The target was ribosomal protein L7Ae/L30e/S12e/Gadd45 from Eubacteriales.

Target sequence: MLYDLENTIQIVGTKQTIKHLEKGDAKVVFVAKDADDRVTGQVVELAKAKNVQVEFVDTMKELGEKCNIEVKTAVAAIIA

Starting antibody Fv (binder residues are marked HC or LC for heavy or light chain, each numbered sequentially): VH: EVQLQQPGPVLVKPGPSVKISCKASGFDITDYVMHWVKQSHGKSLEWIGLVSEDINLTYYNQQFKGKATLTVDTSSSTAYMDLNSLTSEDSAVYYCTRFAGEGGTFDVWGTGTTVTVSS VL: QIVLTQSPALMAASPGEKVTITCSVSSSDVSYFLHWYQQKSETSPKPWIYGTSNLVSGVPVRFSGSGSGTSYSLTISSMEAEDAATYYCQQALRLPLTFGGGTKLEIK

The two are predicted to dock like this:
């Protein structure tokens, strides 16, 4: 089940998620199961190396909706 | 060495405001989310809010909206908290802290500023 | 907001004793965001345990953390004088971020 993201600060997208993982301010990363593994694989590997929680979400549509965005989203993170 | 330096104790009268600085050394404050925390005698820590130049965001705990104003001066790598309309309930130790620790923790804390609001 | 209730508020332990401090949380989904801080007298808090059970680098291995759902604990397997401090649990999942009331641990 997807965490309720209400009252959280999120960033969206693979590049931004990698940036925040490298900086150390990502708390949890969300990855859509229907996203291309070539897009998401680097994020999953980096999150594991940083001991950051990875949560899988069934679809990019669902992840986009949970982040209050009208576009499909492969990766997002809770920060701060 | 990574540090957050805050001023020492301040004694103020009720009514006016106080502005507390939080100067970063060993890192660029604009690359991190900075938070502020209030610690009252004998009480747990209370989260005041956050400010991030990186994502252009300021967010306040509802309890501190209108009481605290959080800003960052990028040229001096200094965060500021302004507390207005001071009352005795504002007497506490105030910390700035950086959110970049293992697992999403506050890894670097300021030295703390004791604010005492006299009657 | 998510409420954290620590118990006990104050305790003492002799050197070598096992110490357990508890944190009850009003939400069941915080385990990866449940952290512990150590604060010694006249100093700032320091991160101590993150994500329920992971020791922050440099923390002695006599410390451990456990829990799930709404119930969490910090354990010291064998009390040492340097462990005398106040310990705070914190949830870092949802804004506002919230802390427990603290447990002051004294050495006998």
């Amino acid at each position: 089940m997807l965490y309720d993201l209400e009252n959280t600060i999120q960033i969206v997208g693979t590049k931004q998620t990698i940036k925040h993982l490298e900086k150390g301010d990502a708390k949890v990363v969300f990855v859509a199961k229907d996203a291309d593994d070539r897009v998401t694989g680097q994020v999953v590997e980096l999150a594991k190396a940083k001991n950051v929680q990875v949560e899988f979400v069934d679809t990019m549509k669902e992840l986009g909706e949970k982040c209050n965005i009208e576009v499909k989203t492969a990766v997002a993170a809770i920060i701060a | 060495e990574v540090q957050l330096q805050q001023p020492g104790p301040v004694l103020v009268k009720p009514g006016p405001s106080v502005k507390i600085s939080c100067k970063a050394s060993g890192f660029d404050i604009t690359d991190y989310v900075m938070h502020w925390v209030k610690q009252s005698h004998g009480k747990s820590l209370e989260w005041i809010g956050l400010v991030s130049e990186d994502i252009n965001l300021t967010y306040y705990n509802q309890q501190f909206k209108g009481k605290a104003t959080l800003t960052v001066d990028t040229s001096s790598s200094t965060a500021y908290m302004d507390l207005n309309s001071l009352t005795s309930e504002d007497s506490a130790v105030y910390y700035c802290t950086r959110f970049a620790g293992e697992g999403g923790t506050f890894d670097v804390w300021g030295t703390g500023t004791t604010v005492t609001v006299s009657s | 907001q998510i409420v954290l209730t620590q118990s006990p508020a104050l305790m003492a332990a002799s050197p070598g004793e096992k110490v357990t401090i508890t944190c009850s949380v009003s939400s069941s989904d915080v385990s990866y965001f449940l952290h512990w801080y150590q604060q010694k007298s006249e100093t700032s808090p320091k991160p101590w345990i993150y994500g329920t059970s992971n020791l922050v680098s440099g923390v002695p291995v006599r410390f451990s953390g456990s829990g799930s759902g709404t119930s969490y604990s910090l354990t010291i397997s064998s009390m040492e004088a340097e462990d005398a401090a106040t310990y705070y649990c914190q949830q870092a999942l949802r804004l506002p971020l919230t802390f427990g009331g603290g447990t002051k641990l004294e050495i006998k």

All structures were predicted, and every binding outcome was inferred from them rather than measured.

## Mutant 1

According to the structural model, mutating LC Tyr32 to Arg increased binding to the target. In CDR-L1, the tyrosine had rested against target Gln53. Arginine kept that contact and added a hydrogen bond to the same residue, suggesting that a flexible donor suited this amide. Although several HC packing contacts were lost, the mutant became the incumbent.

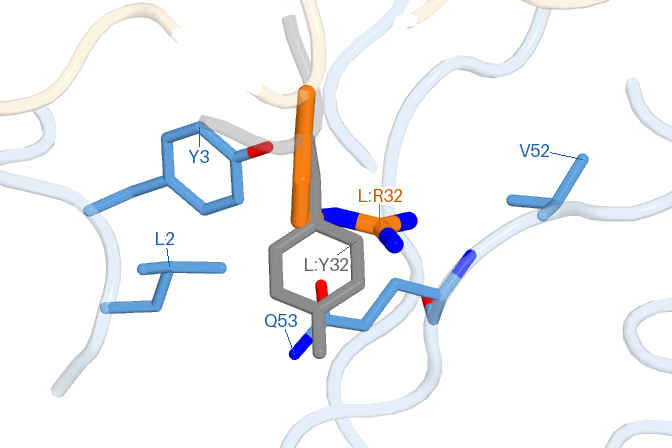
LC Tyr32 to Arg, with the old side chain in gray, the new one in orange, and target Leu2, Tyr3, Val52 and Gln53 in blue. Only one of the repeated predictions is pictured each time, with dashes for its possible hydrogen bonds; the text follows the consensus of the predictions, so the two can differ.

## Mutant 2

Bearing HC Leu57 to Met and LC Phe33 to Tyr, the binder was predicted to bind far less strongly. The leucine had contacted target Ile9, and the phenylalanine target Tyr3 and Lys27. The mutant could not be placed reliably on the target, and the effects of the two conservative mutations could not be separated.

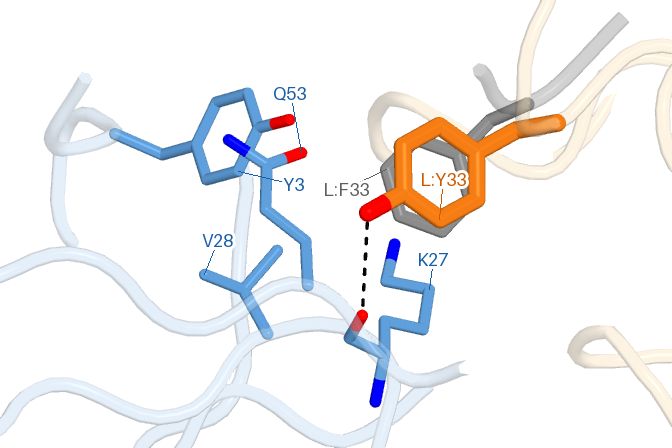
LC Phe33 to Tyr, with target Tyr3, Lys27, Val28 and Gln53.

## Mutant 3

Carrying LC Arg94 to Tyr, the binder was expected to attach more firmly. The CDR-L3 arginine had only grazed target Asp4 and Asn7. Tyrosine lay against Asp4 and Thr8 and hydrogen-bonded to the Asp4 backbone, so a ring tipped with a hydroxyl apparently fitted this target loop better. The mutation was carried forward with LC Arg32.

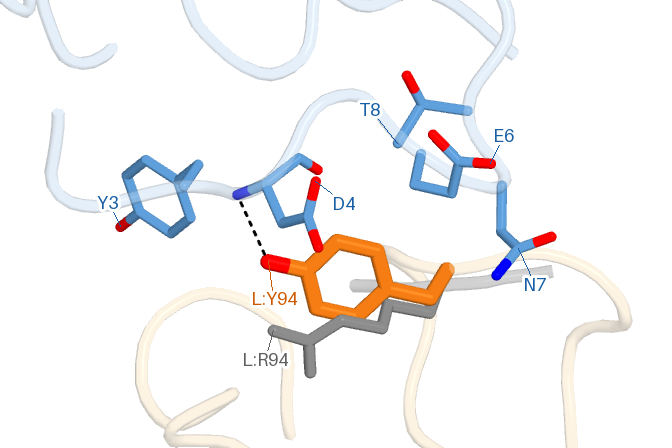
LC Arg94 to Tyr, with target Tyr3, Asp4, Glu6, Asn7 and Thr8.

## Mutant 4

Together, HC Phe99 to Gln and LC Ala92 to Ser weakened predicted binding. The CDR-H3 phenylalanine had touched target Asp25, Lys27 and Ala80, whereas glutamine reached only Ala80. LC Ser92 preserved the backbone hydrogen bond to target Lys27. Lost aromatic packing was the likelier cause, although neither mutation was tested alone.

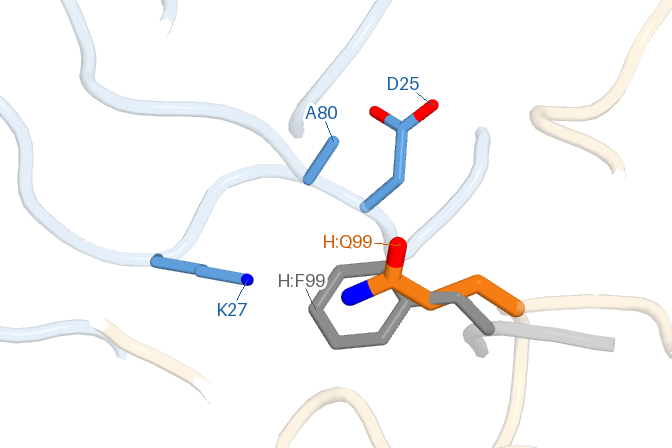
HC Phe99 to Gln, with target Asp25, Lys27 and Ala80.

## Mutant 5

According to the prediction, the mutant combining LC Arg32 to Tyr and LC Tyr94 to Met bound far worse than the incumbent. It removed the side chains that had hydrogen-bonded to target Gln53 and the Asp4 backbone. Their joint loss plausibly explained the decline, but no dependable complex emerged to confirm this.

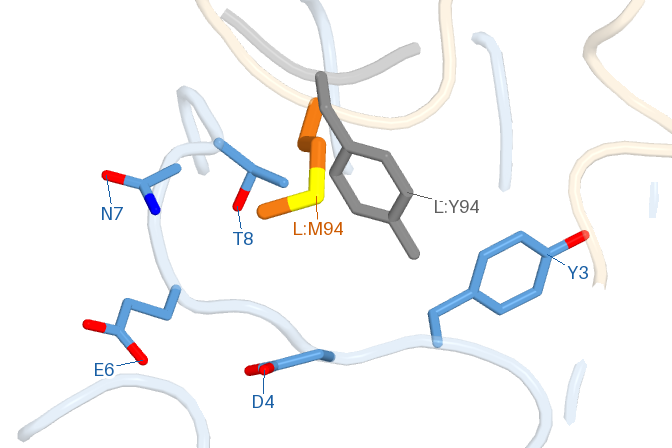
LC Tyr94 to Met, with target Tyr3, Asp4, Glu6, Asn7 and Thr8.

## Mutant 6

In the structural model, HC Phe99 to Lys with LC Arg32 to Ala decreased binding. Lysine contacted target Ala80 and hydrogen-bonded to its backbone, but lacked the ring's contacts with Asp25 and Lys27. Alanine no longer reached target Gln53. Either loss could have outweighed the new bond.

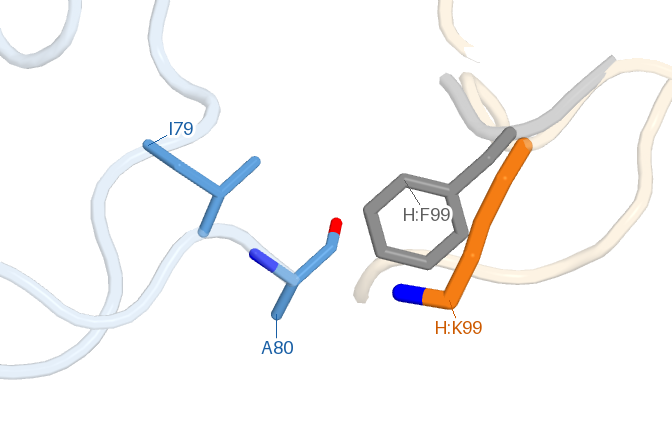
HC Phe99 to Lys, with target Ile79 and Ala80 and the old binder superposed on the new pose.

## Mutant 7

With LC Leu93 to Pro, the binder was computed to bind far less strongly. The leucine had nestled against target Tyr3 and Ile78. Proline offers less reach and constrains the backbone, which might have distorted CDR-L3, but the mutant's placement was too uncertain to interpret.

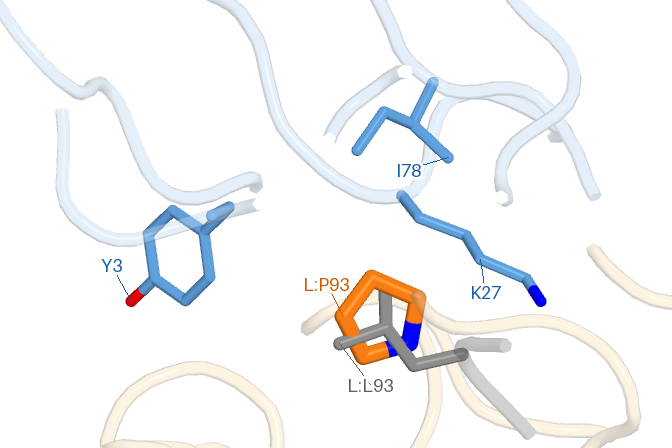
LC Leu93 to Pro, with target Tyr3, Lys27 and Ile78.

## Mutant 8

Carrying HC Glu102 to Lys, the binder was predicted to attach about as firmly as the incumbent. Neither residue made a persistent target contact from this CDR-H3 position, which probably explained why reversing the charge mattered little in this pose. The mutation was not retained.

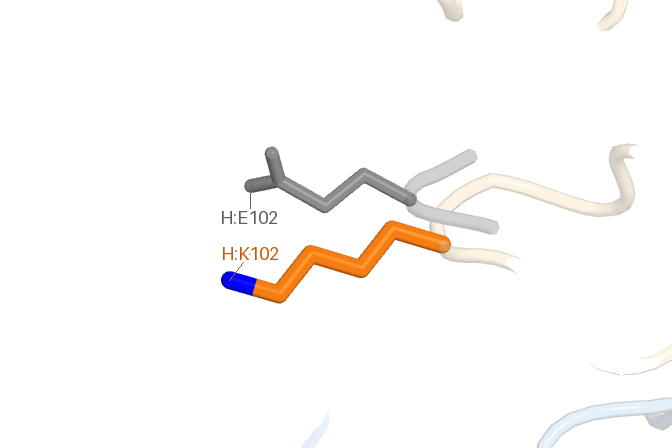
HC Glu102 to Lys, with no target residue near enough to be drawn.

## Mutant 9

LC Leu93 to His greatly weakened modelled binding. Histidine still met target Tyr3 and added a hydrogen bond to it through its own backbone, but lost Ile78, while LC Leu95 lost packing against target Asn7. Together with the proline result, this suggested a preference for leucine's shape and hydrophobicity. The Ile78 contact alone was an insufficient explanation, since mutant 8 had lost it without evident cost.

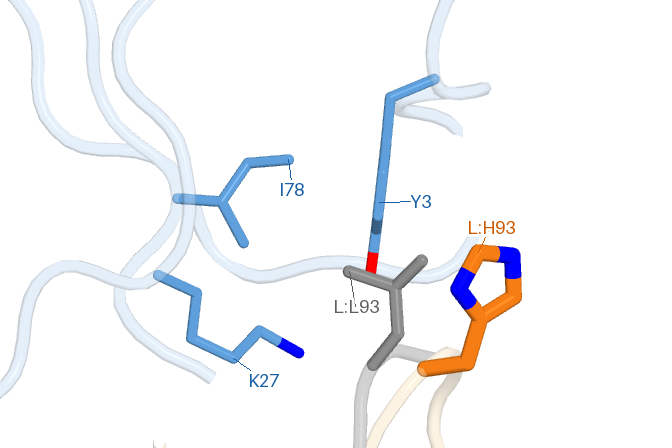
LC Leu93 to His, with target Tyr3, Lys27 and Ile78.

## Mutant 10

According to the prediction, the mutant combining HC Gly103 to Thr and LC Val30 to Asp bound far better than the incumbent. Neither original residue had steadily engaged the target, nor did the threonine. The CDR-L1 aspartate, however, touched and hydrogen-bonded to target Tyr3, whose hydroxyl is a natural partner for a carboxylate.

The pose also shifted. HC Ile55 gained target Ile11, HC Phe99 exchanged target Lys27 for Ile79, and HC Val33 and HC Leu57 lost their packing. The aspartate offered the most direct explanation, but an effect of threonine on CDR-H3 shape could not be excluded. Both mutations joined LC Arg32 and LC Tyr94 in the new incumbent.

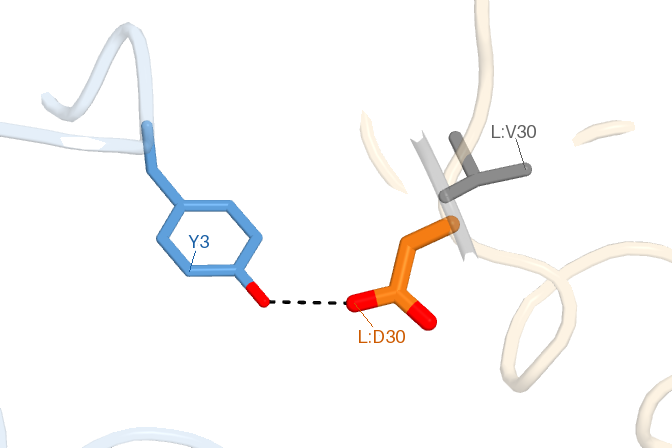
LC Val30 to Asp, with target Tyr3.

## Mutant 11

According to the structural model, HC Asp54 to Arg sharply decreased binding. The CDR-H2 aspartate had formed salt bridges with Lys19 and Lys23 on a target helix, despite lying near target Asp25. No credible binding arrangement was obtained for arginine, which presumably replaced attraction to both lysines with repulsion.

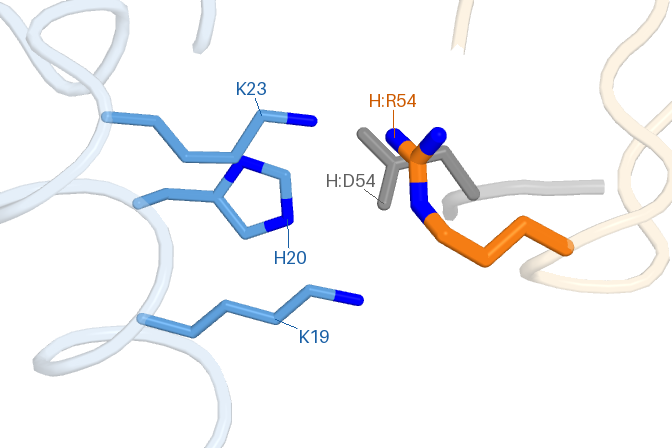
HC Asp54 to Arg, superposed on the earlier pose, with target Lys19, His20 and Lys23.

## Mutant 12

Bearing LC Ser31 to Gly, the binder was predicted to bind less strongly. Neither residue consistently touched the target, so local contacts did not explain the result. The binder nevertheless moved, and HC Asp54 lost its salt bridge to target Lys19. Added CDR-L1 flexibility may have acted indirectly.

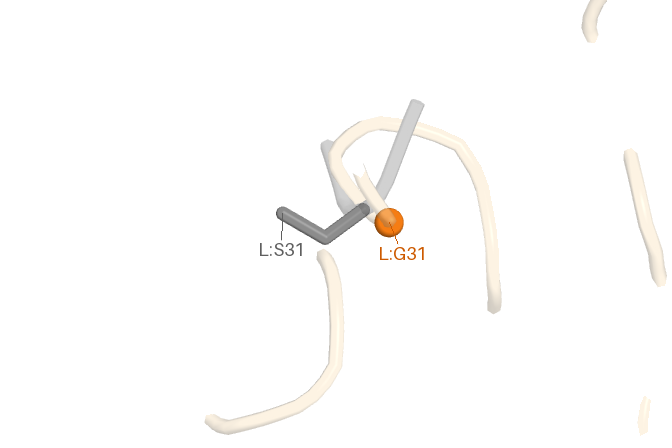
LC Ser31 to Gly, with the old binder superposed on the new pose and no target residue near enough to be drawn.

## Mutant 13

Carrying HC Val33 to Met and HC Phe99 to Gln, the binder was expected to attach less firmly. In a shifted pose, methionine reached target Ile79 and Ala80, where valine had made no stable contact. Glutamine gave up the ring's packing against those residues and hydrogen-bonded to the Ile79 backbone. As in mutants 4 and 6, the result was consistent with a preference for phenylalanine, although a second mutation again prevented firm attribution.

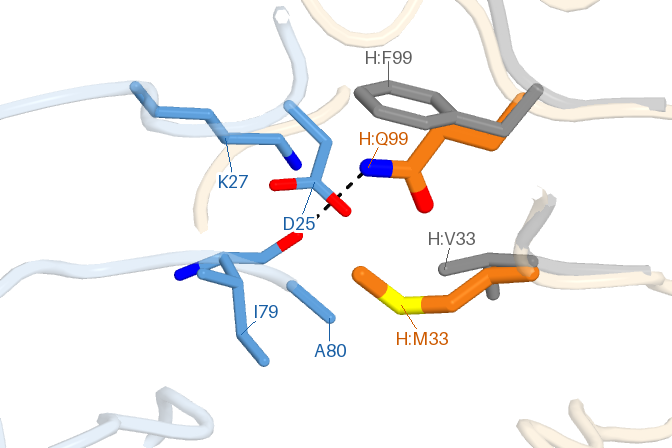
HC Phe99 to Gln and HC Val33 to Met, with target Asp25, Lys27, Ile79 and Ala80 and the old binder superposed on the new pose.

## Mutant 14

HC Glu102 to Lys, repeated on the current incumbent, greatly weakened predicted binding. The glutamate's backbone had by now acquired a hydrogen bond to target Lys27, whereas lysine only brushed Gly24 and Lys27. Loss of that bond, perhaps with repulsion between the lysines, could explain why a mutation tolerated in mutant 8 became costly after the pose changed.

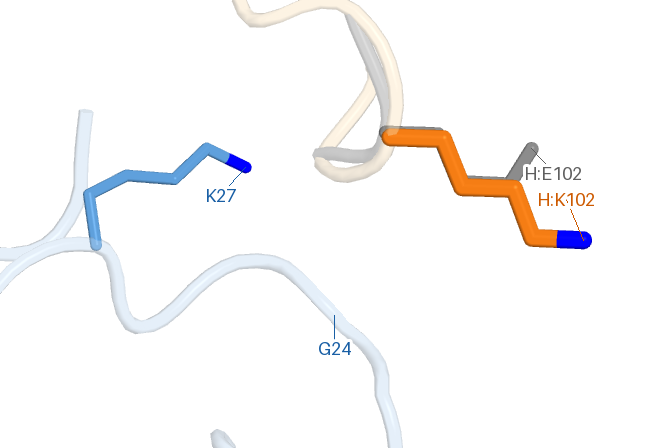
HC Glu102 to Lys, with target Gly24 and Lys27.

## Mutant 15

The LC Leu95 to His mutant was predicted to bind far worse than the incumbent. Leucine had lain along target Asn7, Thr8 and Ile9. Histidine kept the backbone-to-backbone hydrogen bond with Asn7 and added a bond to the Ala80 backbone, but packed only against Ile9. The binder also shifted, breaking the salt bridge between HC Asp54 and target Lys19. The new polar contacts apparently did not compensate.

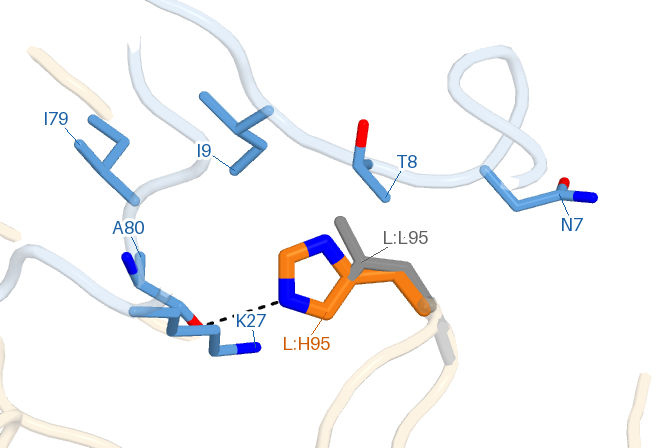
LC Leu95 to His, with target Asn7, Thr8, Ile9, Lys27, Ile79 and Ala80 and the old binder superposed on the new pose.

## Mutant 16

In the structural model, LC Leu93 to Lys with LC Tyr94 to Leu sharply decreased binding. The first mutation put a charge where leucine had met target Tyr3 and Ile78. The second removed the tyrosine that had covered target Asp4, Asn7 and Thr8 and bonded to the Asp4 backbone. Either could have been responsible, and the resulting complex was too uncertain for contacts to be assigned.

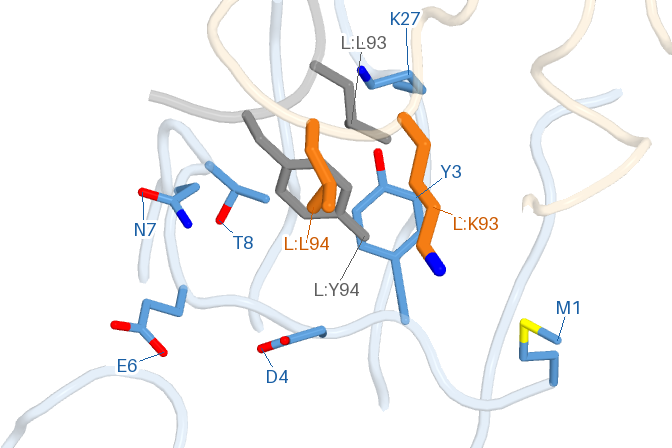
LC Tyr94 to Leu and LC Leu93 to Lys, with target residues including Tyr3, Asp4, Asn7, Thr8 and Lys27.

## Final design and target preferences

Mutant 10 was the best design overall, carrying HC Gly103 to Thr, LC Val30 to Asp, LC Tyr32 to Arg and LC Arg94 to Tyr. Its interface was modelled with confidence, and its predicted binding far exceeded that of the starting design.

Final sequences: VH: EVQLQQPGPVLVKPGPSVKISCKASGFDITDYVMHWVKQSHGKSLEWIGLVSEDINLTYYNQQFKGKATLTVDTSSSTAYMDLNSLTSEDSAVYYCTRFAGETGTFDVWGTGTTVTVSS VL: QIVLTQSPALMAASPGEKVTITCSVSSSDDSRFLHWYQQKSETSPKPWIYGTSNLVSGVPVRFSGSGSGTSYSLTISSMEAEDAATYYCQQALYLPLTFGGGTKLEIK

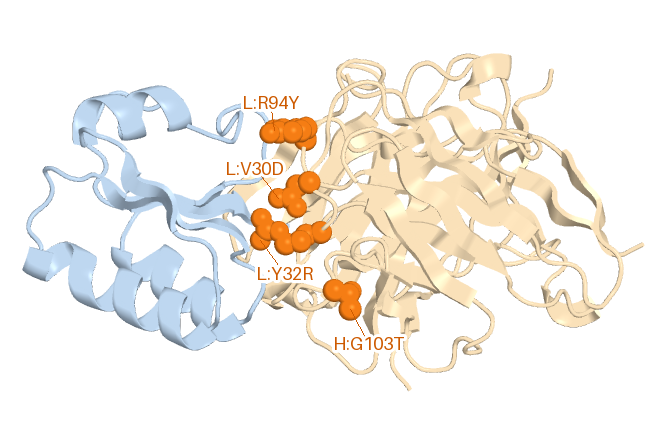
The final complex, with the target in pale blue, the binder in pale orange and side chains differing from the start as orange spheres.

The predictions favored hydrogen-bonding side chains in CDR-L1: LC Arg32 for target Gln53, Tyr3 and the Lys27 backbone, and LC Asp30 for Tyr3, although the aspartate was tested only with HC Thr103. In CDR-L3 they favored the ring and hydroxyl of LC Tyr94 at target Asp4, flanked by aliphatic LC Leu93 against target Tyr3 and Ile78 and LC Leu95 along target Asn7 to Ile9. On the heavy chain, they favored acidic HC Asp54 facing target Lys19 and Lys23, HC Glu102 near target Lys27 and, less certainly, aromatic HC Phe99 against target Ile79 and Ala80.

They disfavored positive charge at HC 54 or, in the final pose, HC 102, along with glycine at LC 31, proline at LC 93 and histidine at LC 93 or LC 95. Mutants that traded hydrophobic packing at LC 93, LC 95 or HC 99 for a new hydrogen bond were consistently predicted to bind less well.